# A two-helix minibinder on a Gemella nuclease domain

The binder covers a lysine- and arginine-rich surface made of two helices and neighbouring loops. That surface belongs to the Phage-Barnase-EndoU-ColicinE5/D-RelE like nuclease 3 domain-containing protein from Gemella.

Target sequence: MGEIKVKINNKIKQQLDINIDVDEVIISRGLETHMKKSRHKHAIKYISYIENIIETPDYVGINPREKGVSLECIKLFEDNILLAIKLDMKNNYFYTASMYDITDAKLKSMIRSGRIKKYNN

Starting minibinder, 71 residues: MTFEHYDQVWDAVEEKFAPEAEALGGREEAAIASGDEAALREVRREMREHLKREGADIERELRKKEARLAQ

Co-folded model of the target and the binder:
């Protein structure tokens, strides 16, 4: 297993009312390859910041489009970066599913819709 | 407005802008591979402009939907 494991920030779980006893986030080796095959190529330069995004996000939320637990952690750099983290209920770990940049307008509309809220650290 | 209204706008605008995003991503990758710093600066400038246009379209479409619902 060459994958990096990071502990989820428990304050995120508290803010989002996630009452599941799962602590690990797996940063899969396939994440970068997945991003290269999609419109997410620009966000690749932020892969080294994934631990920082998980520890100190600017906004957090649950993606209501997904059926399982799908966390969204947003960090504002020069680009607005969204890290999608999904729960694998079968194997009891979180994993980084995708990462991409979003427009300021999408960020504002996601806040207005209630999809994400400012992280209360 | 409901989440479904926001989601419909996000999906429609992102689909509209996706081909240009893909083309810009390809140009960025090529500029990185060739070491052409001027080309890299130019495509990244175009990427920022592309994002601004997409964002403006999101705002416009959200306003239109909100105004429609206020009737």
């Amino acid at each position: 297993m060459g994958e990096i494991k990071v502990k989820i920030n428990n304050k995120i779980k508290q803010q989002l009312d996630i009452n599941i006893d799962v602590d690990e986030v797996i940063i899969s080796r396939g994440l970068e390859t997945h991003m290269k095959k999609s419109r997410h190529k620009h966000a690749i330069k932020y892969i080294s910041y994934i631990e920082n995004i998980i520890e100190t996000p600017d906004y957090v939320g649950i993606n209501p489009r997904e059926k399982g637990v799908s966390l969204e952690c947003i960090k504002l750099f020069e680009d607005n970066i969204l890290l999608a983290i999904k729960l694998d209920m079968k194997n009891n770990y979180f994993y980084t599913a995708s990462m991409y940049d979003i427009t300021d307008a999408k960020l504002k509309s996601m806040i207005r819709s209630g999809r994400i809220k400012k992280y209360n650290n | 407005m409901t989440f479904e209204h926001y989601d419909q706008v996000w999906d429609a605008v992102e689909e509209k802008f996706a081909p240009e995003a893909e083309a810009l991503g390809g140009r960025e990758e090529a500029a990185i591979a060739s070491g052409d710093e001027a080309a890299l600066r130019e495509v990244r400038r175009e990427m920022r402009e592309h994002l601004k246009r997409e964002g403006a379209d999101i705002e416009r479409e959200l306003r239109k939907k909100e105004a429609r619902l206020a009737q």

Every structure here is computed, as is every call on whether a change helps, hurts or leaves binding alone; nothing is measured. Each mutant is built on and compared with the parent sequence, meaning the best design up to that point.

## Around the target's C-terminal helix

We start with E to W at position 66, in the binder's helix 2, where the glutamate forms a salt bridge with the target's R112. With this change, the predicted complex appears far less stable than with the parent sequence. The model cannot place the mutant reliably, so there are no new contacts to read, but losing the negative charge beside R112 is a plausible cause.

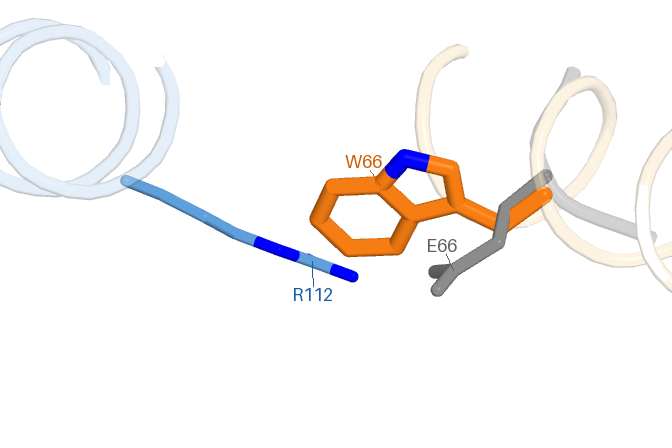
E to W at position 66, overlaid on the parent's pose near R112, with the old side chain gray, the new one orange and target residues blue. Each close-up shows one of several predicted models, with close polar atoms joined by dashes; some don't hold up in repeat predictions, and the text doesn't count them.

Next is D to Y at position 11 in helix 1, where the aspartate only grazes the target's R65. This mutant is predicted to bind more weakly than the parent. The tyrosine finds no lasting partner, and farther along, the binder's E28 loses its hydrogen bond to the target's H42. Even a peripheral acid may be useful near so basic a surface.

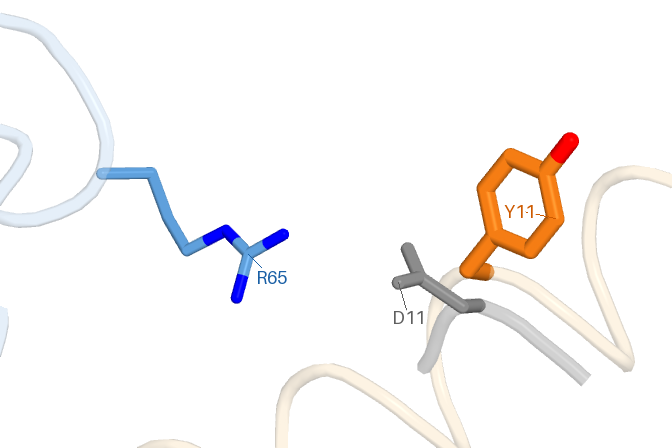
D to Y at position 11, with the target's R65.

W to D at position 10 replaces a helix 1 tryptophan that lies against the target's K106, S109, M110, S113 and R115 and hydrogen bonds to S109. The short version of the prediction: likely much worse binding. No dependable pose emerges. Aspartate suits the nearby charges on paper, but it probably cannot replace the broad surface of an indole ring.

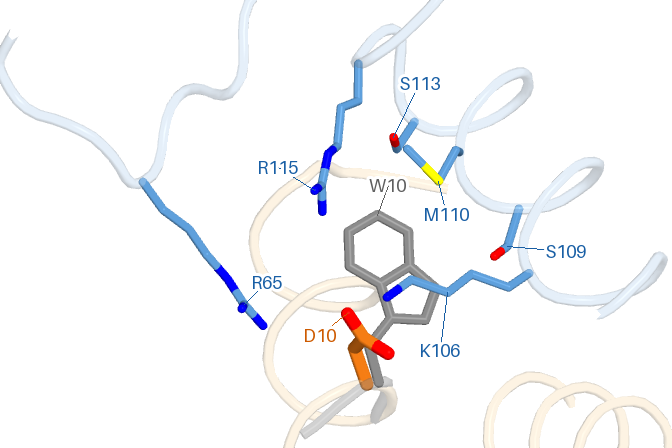
W to D at position 10, overlaid on the parent's pose among R65, K106, S109, M110, S113 and R115.

W to E at position 10 puts a longer acid into that same site between K106 and R115. According to the prediction, it makes the binder far worse at holding the target. The pose is again uncertain, which suggests that extra reach does not make up for the missing ring.

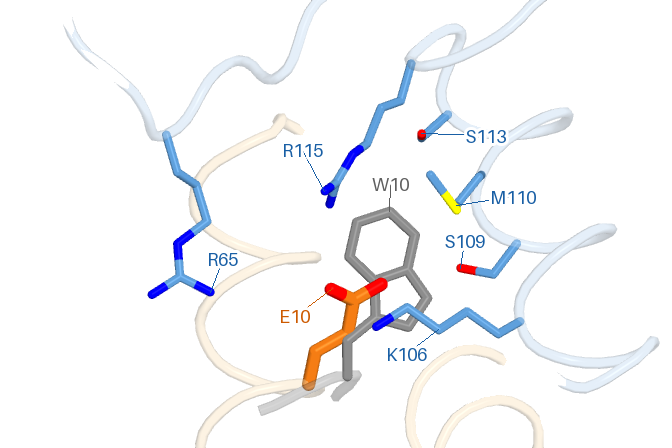
W to E at position 10, with the target's R65, K106, S109, M110, S113 and R115.

One turn along, E to Q at position 14 changes a residue that rests against the target's K106 and forms a salt bridge with it. Relative to the parent, predicted binding deteriorates sharply, and the binder's placement becomes doubtful. Glutamine has nearly the shape of glutamate, so the charge is probably what counts.

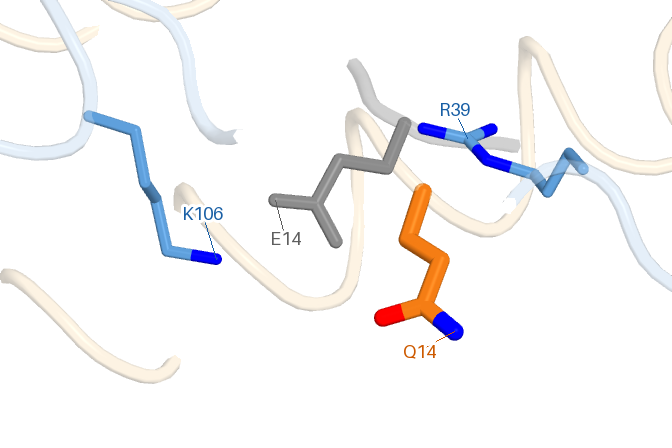
E to Q at position 14, with the target's R39 and K106.

## Along the binder's second helix

E to A at position 66 trims the binder's partner for R112 down to a methyl group. The modelled complex appears much less stable than the parent's and has no trustworthy arrangement. Since a small residue fares as poorly as tryptophan, bulk alone is an unlikely explanation.

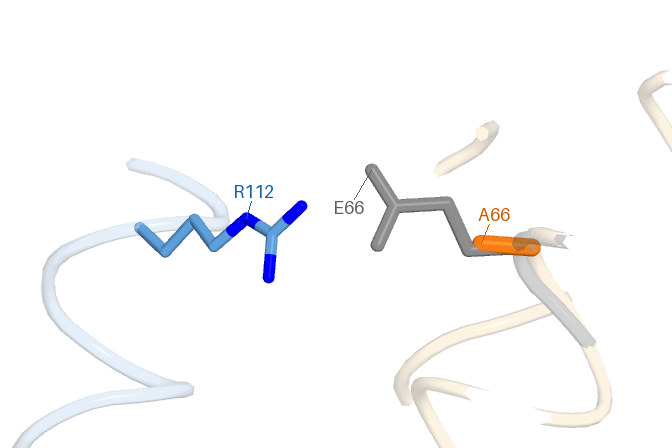
E to A at position 66, overlaid on the parent's pose beside the target's R112.

E to M at position 66 swaps the same salt-bridging glutamate for a flexible, neutral chain of similar length. This mutant is expected to bind far more weakly than the parent, and it too lacks a reliable pose. Large, small and medium replacements all remove the carboxylate, which points to the pairing with R112 as the thing to preserve.

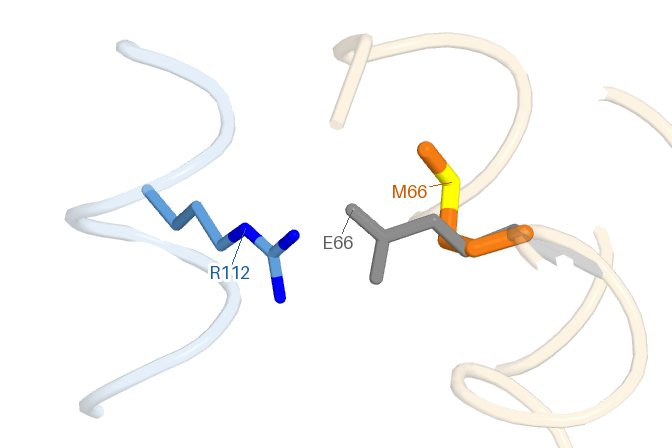
E to M at position 66, overlaid on the parent's pose next to the target's R112.

G to N at position 55 adds a side chain where the binder just brushes the target's T103 and A105. In short, the prediction is much worse binding, with no settled docking geometry. Glycine may let helix 2 approach closely here, leaving little room for anything larger.

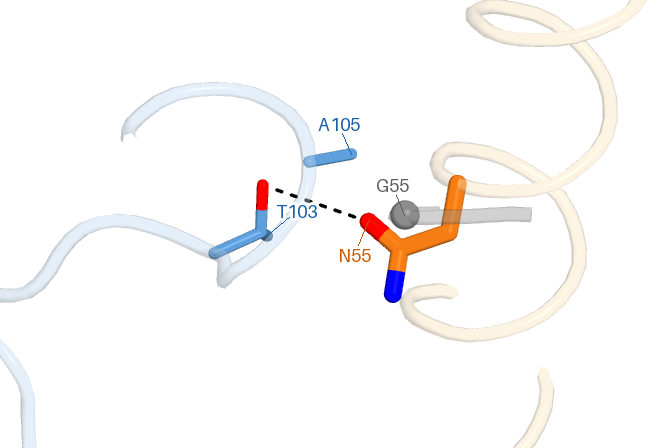
G to N at position 55, with the target's T103 and A105.

L to E at position 51 replaces a leucine that leans on the target's T103. According to the prediction, this makes the binder better at holding the target, and the mutant becomes the parent sequence. The contacts do not explain the gain: E51 sits near the target's D79 and D101, which share its charge, and the binder's Y6 stops packing against R112.

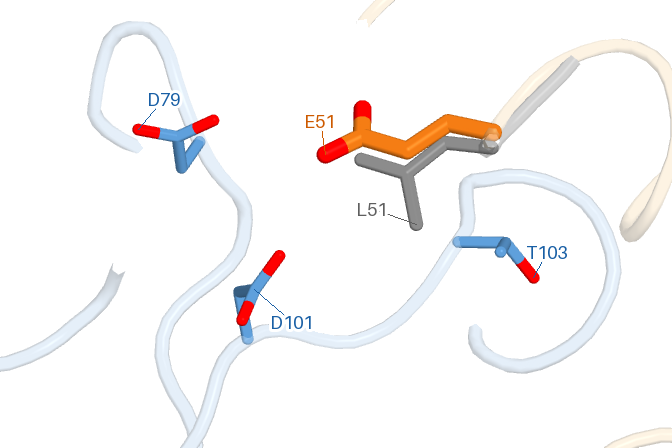
L to E at position 51, with the target's D79, D101 and T103.

## Both helices across the binding face

With E51 in place, W to F at position 10 changes the ring that now touches the target's K106, S109, M110 and R115 and hydrogen bonds to S109. Computed binding falls steeply relative to the parent, and no clear pose is found. Phenylalanine is aromatic, but smaller and unable to donate a hydrogen bond. Taken with the two acids, this suggests the site needs tryptophan's size, its ring NH, or both.

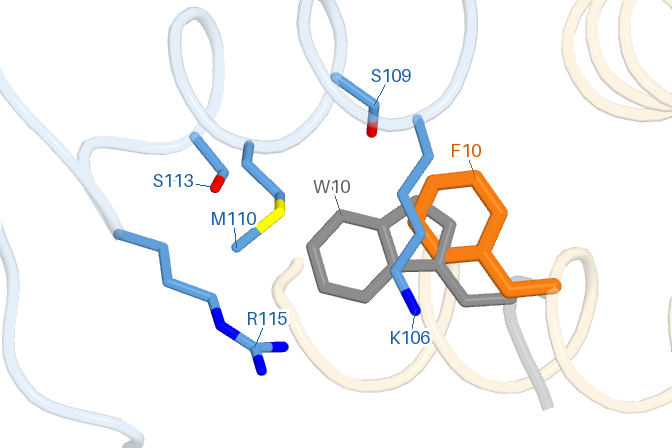
W to F at position 10, with the target's K106, S109, M110, S113 and R115.

G to R at position 55 brings a long, positive side chain to the glycine's light contact with T103 and A105. The predicted complex looks far less stable than the parent's, and its geometry is unresolved. Crowding would account for both this and the asparagine mutant, though repulsion from the target's lysines could add to it here.

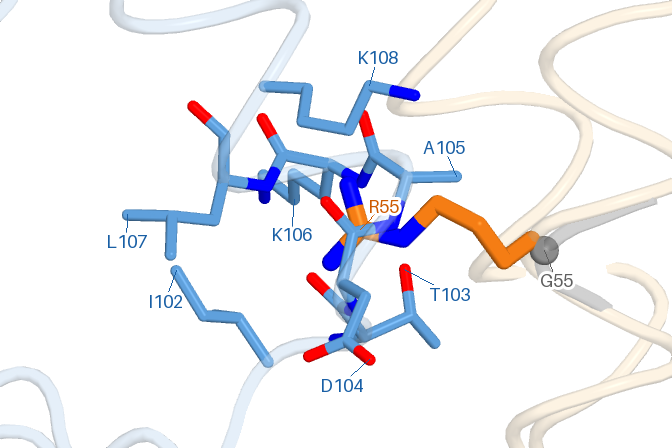
G to R at position 55, overlaid on the parent's pose beside target residues I102 through K108.

Y to T at position 6 alters a helix 1 tyrosine that lies on the target's S109 and S113 and hydrogen bonds to R112. The mutant is expected to bind much more weakly than the parent, and the model cannot dock it convincingly. Threonine keeps a hydroxyl, but probably holds it too near the backbone to reach R112, and it has no ring to cover the serines.

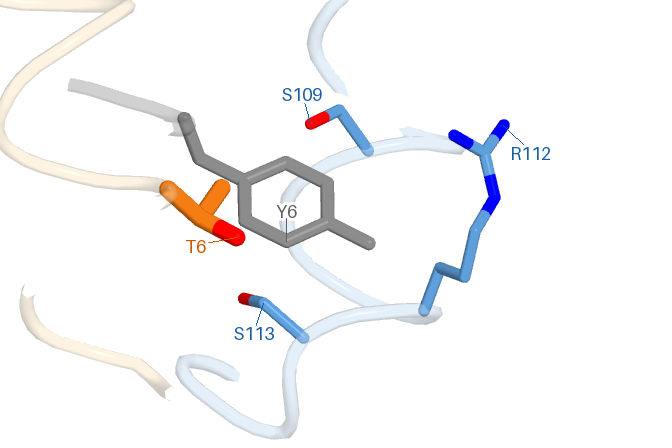
Y to T at position 6, with the target's S109, R112 and S113.

E to Q at position 54 neutralizes a helix 2 glutamate that packs against the target's T103. The short answer: much worse predicted binding, with an indeterminate pose. E54 has no salt bridge to lose, so its contacts do not explain this; longer-range attraction to the basic surface is one possibility.

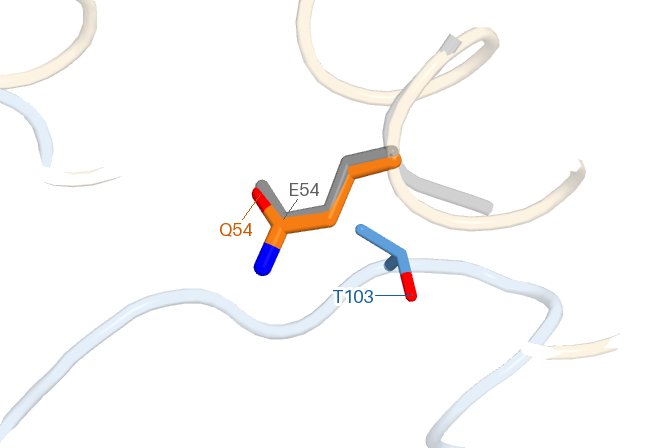
E to Q at position 54, overlaid on the parent's pose by the target's T103.

G to Y at position 25 puts a ring on helix 1 where the glycine skims the target's K41. The prediction has the binder holding the target less well than the parent does. Y25 packs against the target's H42, while the binder's E28 loses its hydrogen bond to that histidine. The new contact may displace a more useful one.

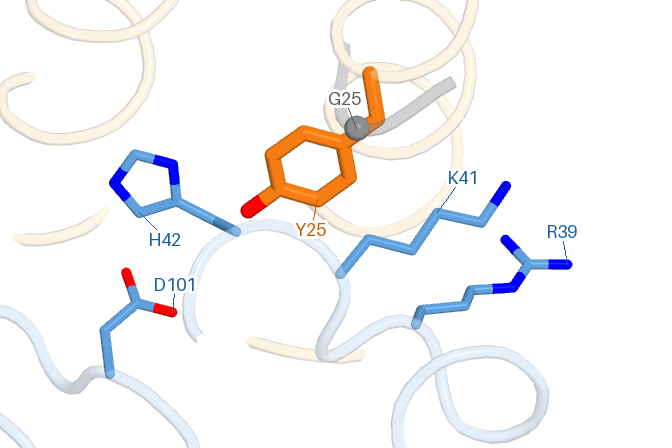
G to Y at position 25, with the target's R39, K41, H42 and D101.

Y to Q at position 6 offers a flexible amide in place of the tyrosine that meets S109, S113 and R112. Against the parent, predicted binding deteriorates severely, with no credible pose. Glutamine reaches farther than threonine and can also hydrogen bond, so both results suggest that polarity is not enough without the ring's shape and reach.

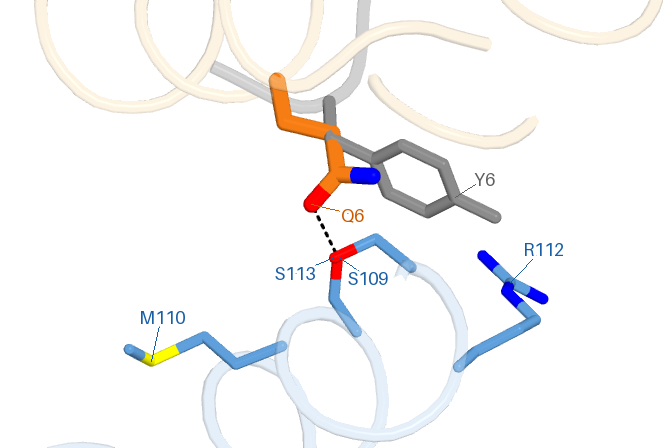
Y to Q at position 6, with the target's S109, M110, R112 and S113.

## The outer reaches of the binder's first helix

F to Y at position 3 adds a hydroxyl to a ring that sits against the target's P64, R65 and R115. With it, the modelled complex appears more stable than the parent's, so Y3 is carried forward alongside E51. The tyrosine keeps the packing on P64 and R115 and adds a hydrogen bond to R115, a likely source of the gain. Elsewhere, the binder's Y6 packs against R112 again, and its M47 loses touch with H42.

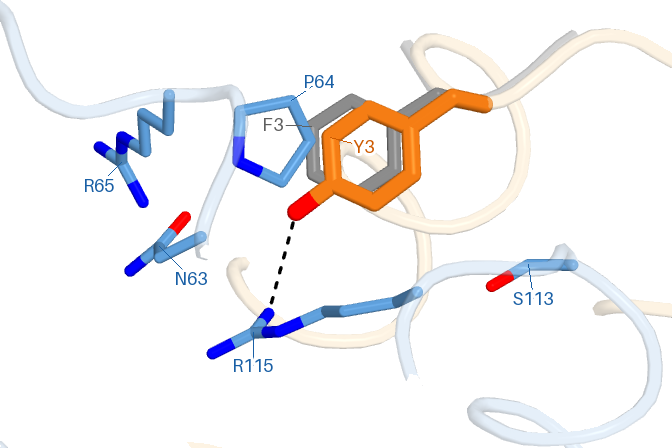
F to Y at position 3, with the target's N63, P64, R65, S113 and R115.

A to K at position 21 lengthens a residue that touches the target's R39 in the starting design but has no consistent partner in the current parent. This mutant is predicted to bind more strongly than the parent, and the change is kept. K21 forms a salt bridge with the target's D101, the binder's E15 gains one with R39, and M47 returns to H42. The lysine probably helps by reaching an acidic spot on an otherwise largely positive surface.

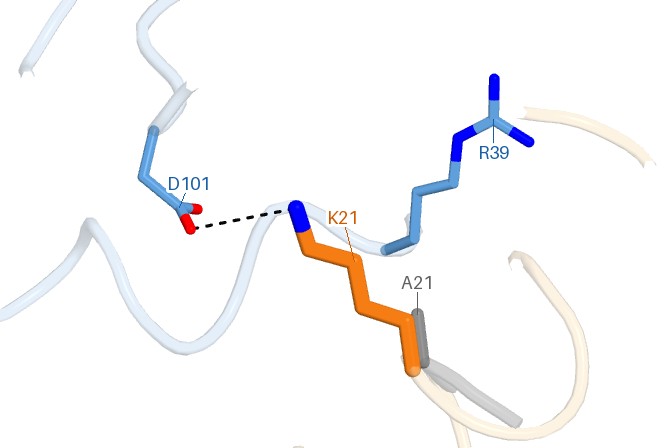
A to K at position 21, with the target's R39 and D101.

## What the target's surface wants

The best design combines Y3, K21 and E51. It is predicted to bind far better than the starting sequence, with a confidently modelled interface.

Final sequence: MTYEHYDQVWDAVEEKFAPEKEALGGREEAAIASGDEAALREVRREMREHEKREGADIERELRKKEARLAQ

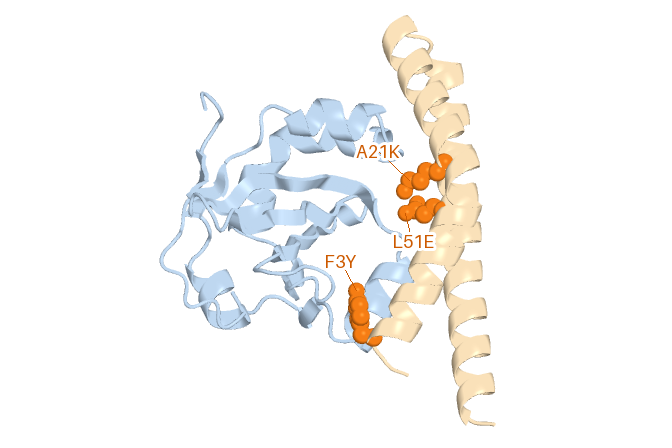
The whole final complex, with the target pale blue, the binder pale orange and the side chains that differ from the start as orange spheres.

The predictions favor an aromatic stripe on the binder's helix 1: tryptophan at 10 over the target's K106, S109 and M110, tyrosine at 6 reaching R112, and tyrosine at 3 hydrogen bonding to R115.

Around that stripe, they favor keeping the binder's acids, particularly E14 opposite K106, E54 by T103, and E66. The last of these pairs with R112 in the starting model, though not in the final one. Glutamate also beats leucine at 51, for unclear reasons. Positive charge fits where the target is acidic: K21 meets D101, and in the final model the binder's unchanged R48 pairs with E78 and D79.

The changes to avoid, by these predictions, are shrinking the aromatics at 6 and 10, neutralizing E14, E54 or E66, adding a side chain at G55, and putting tyrosine at 11 or 25.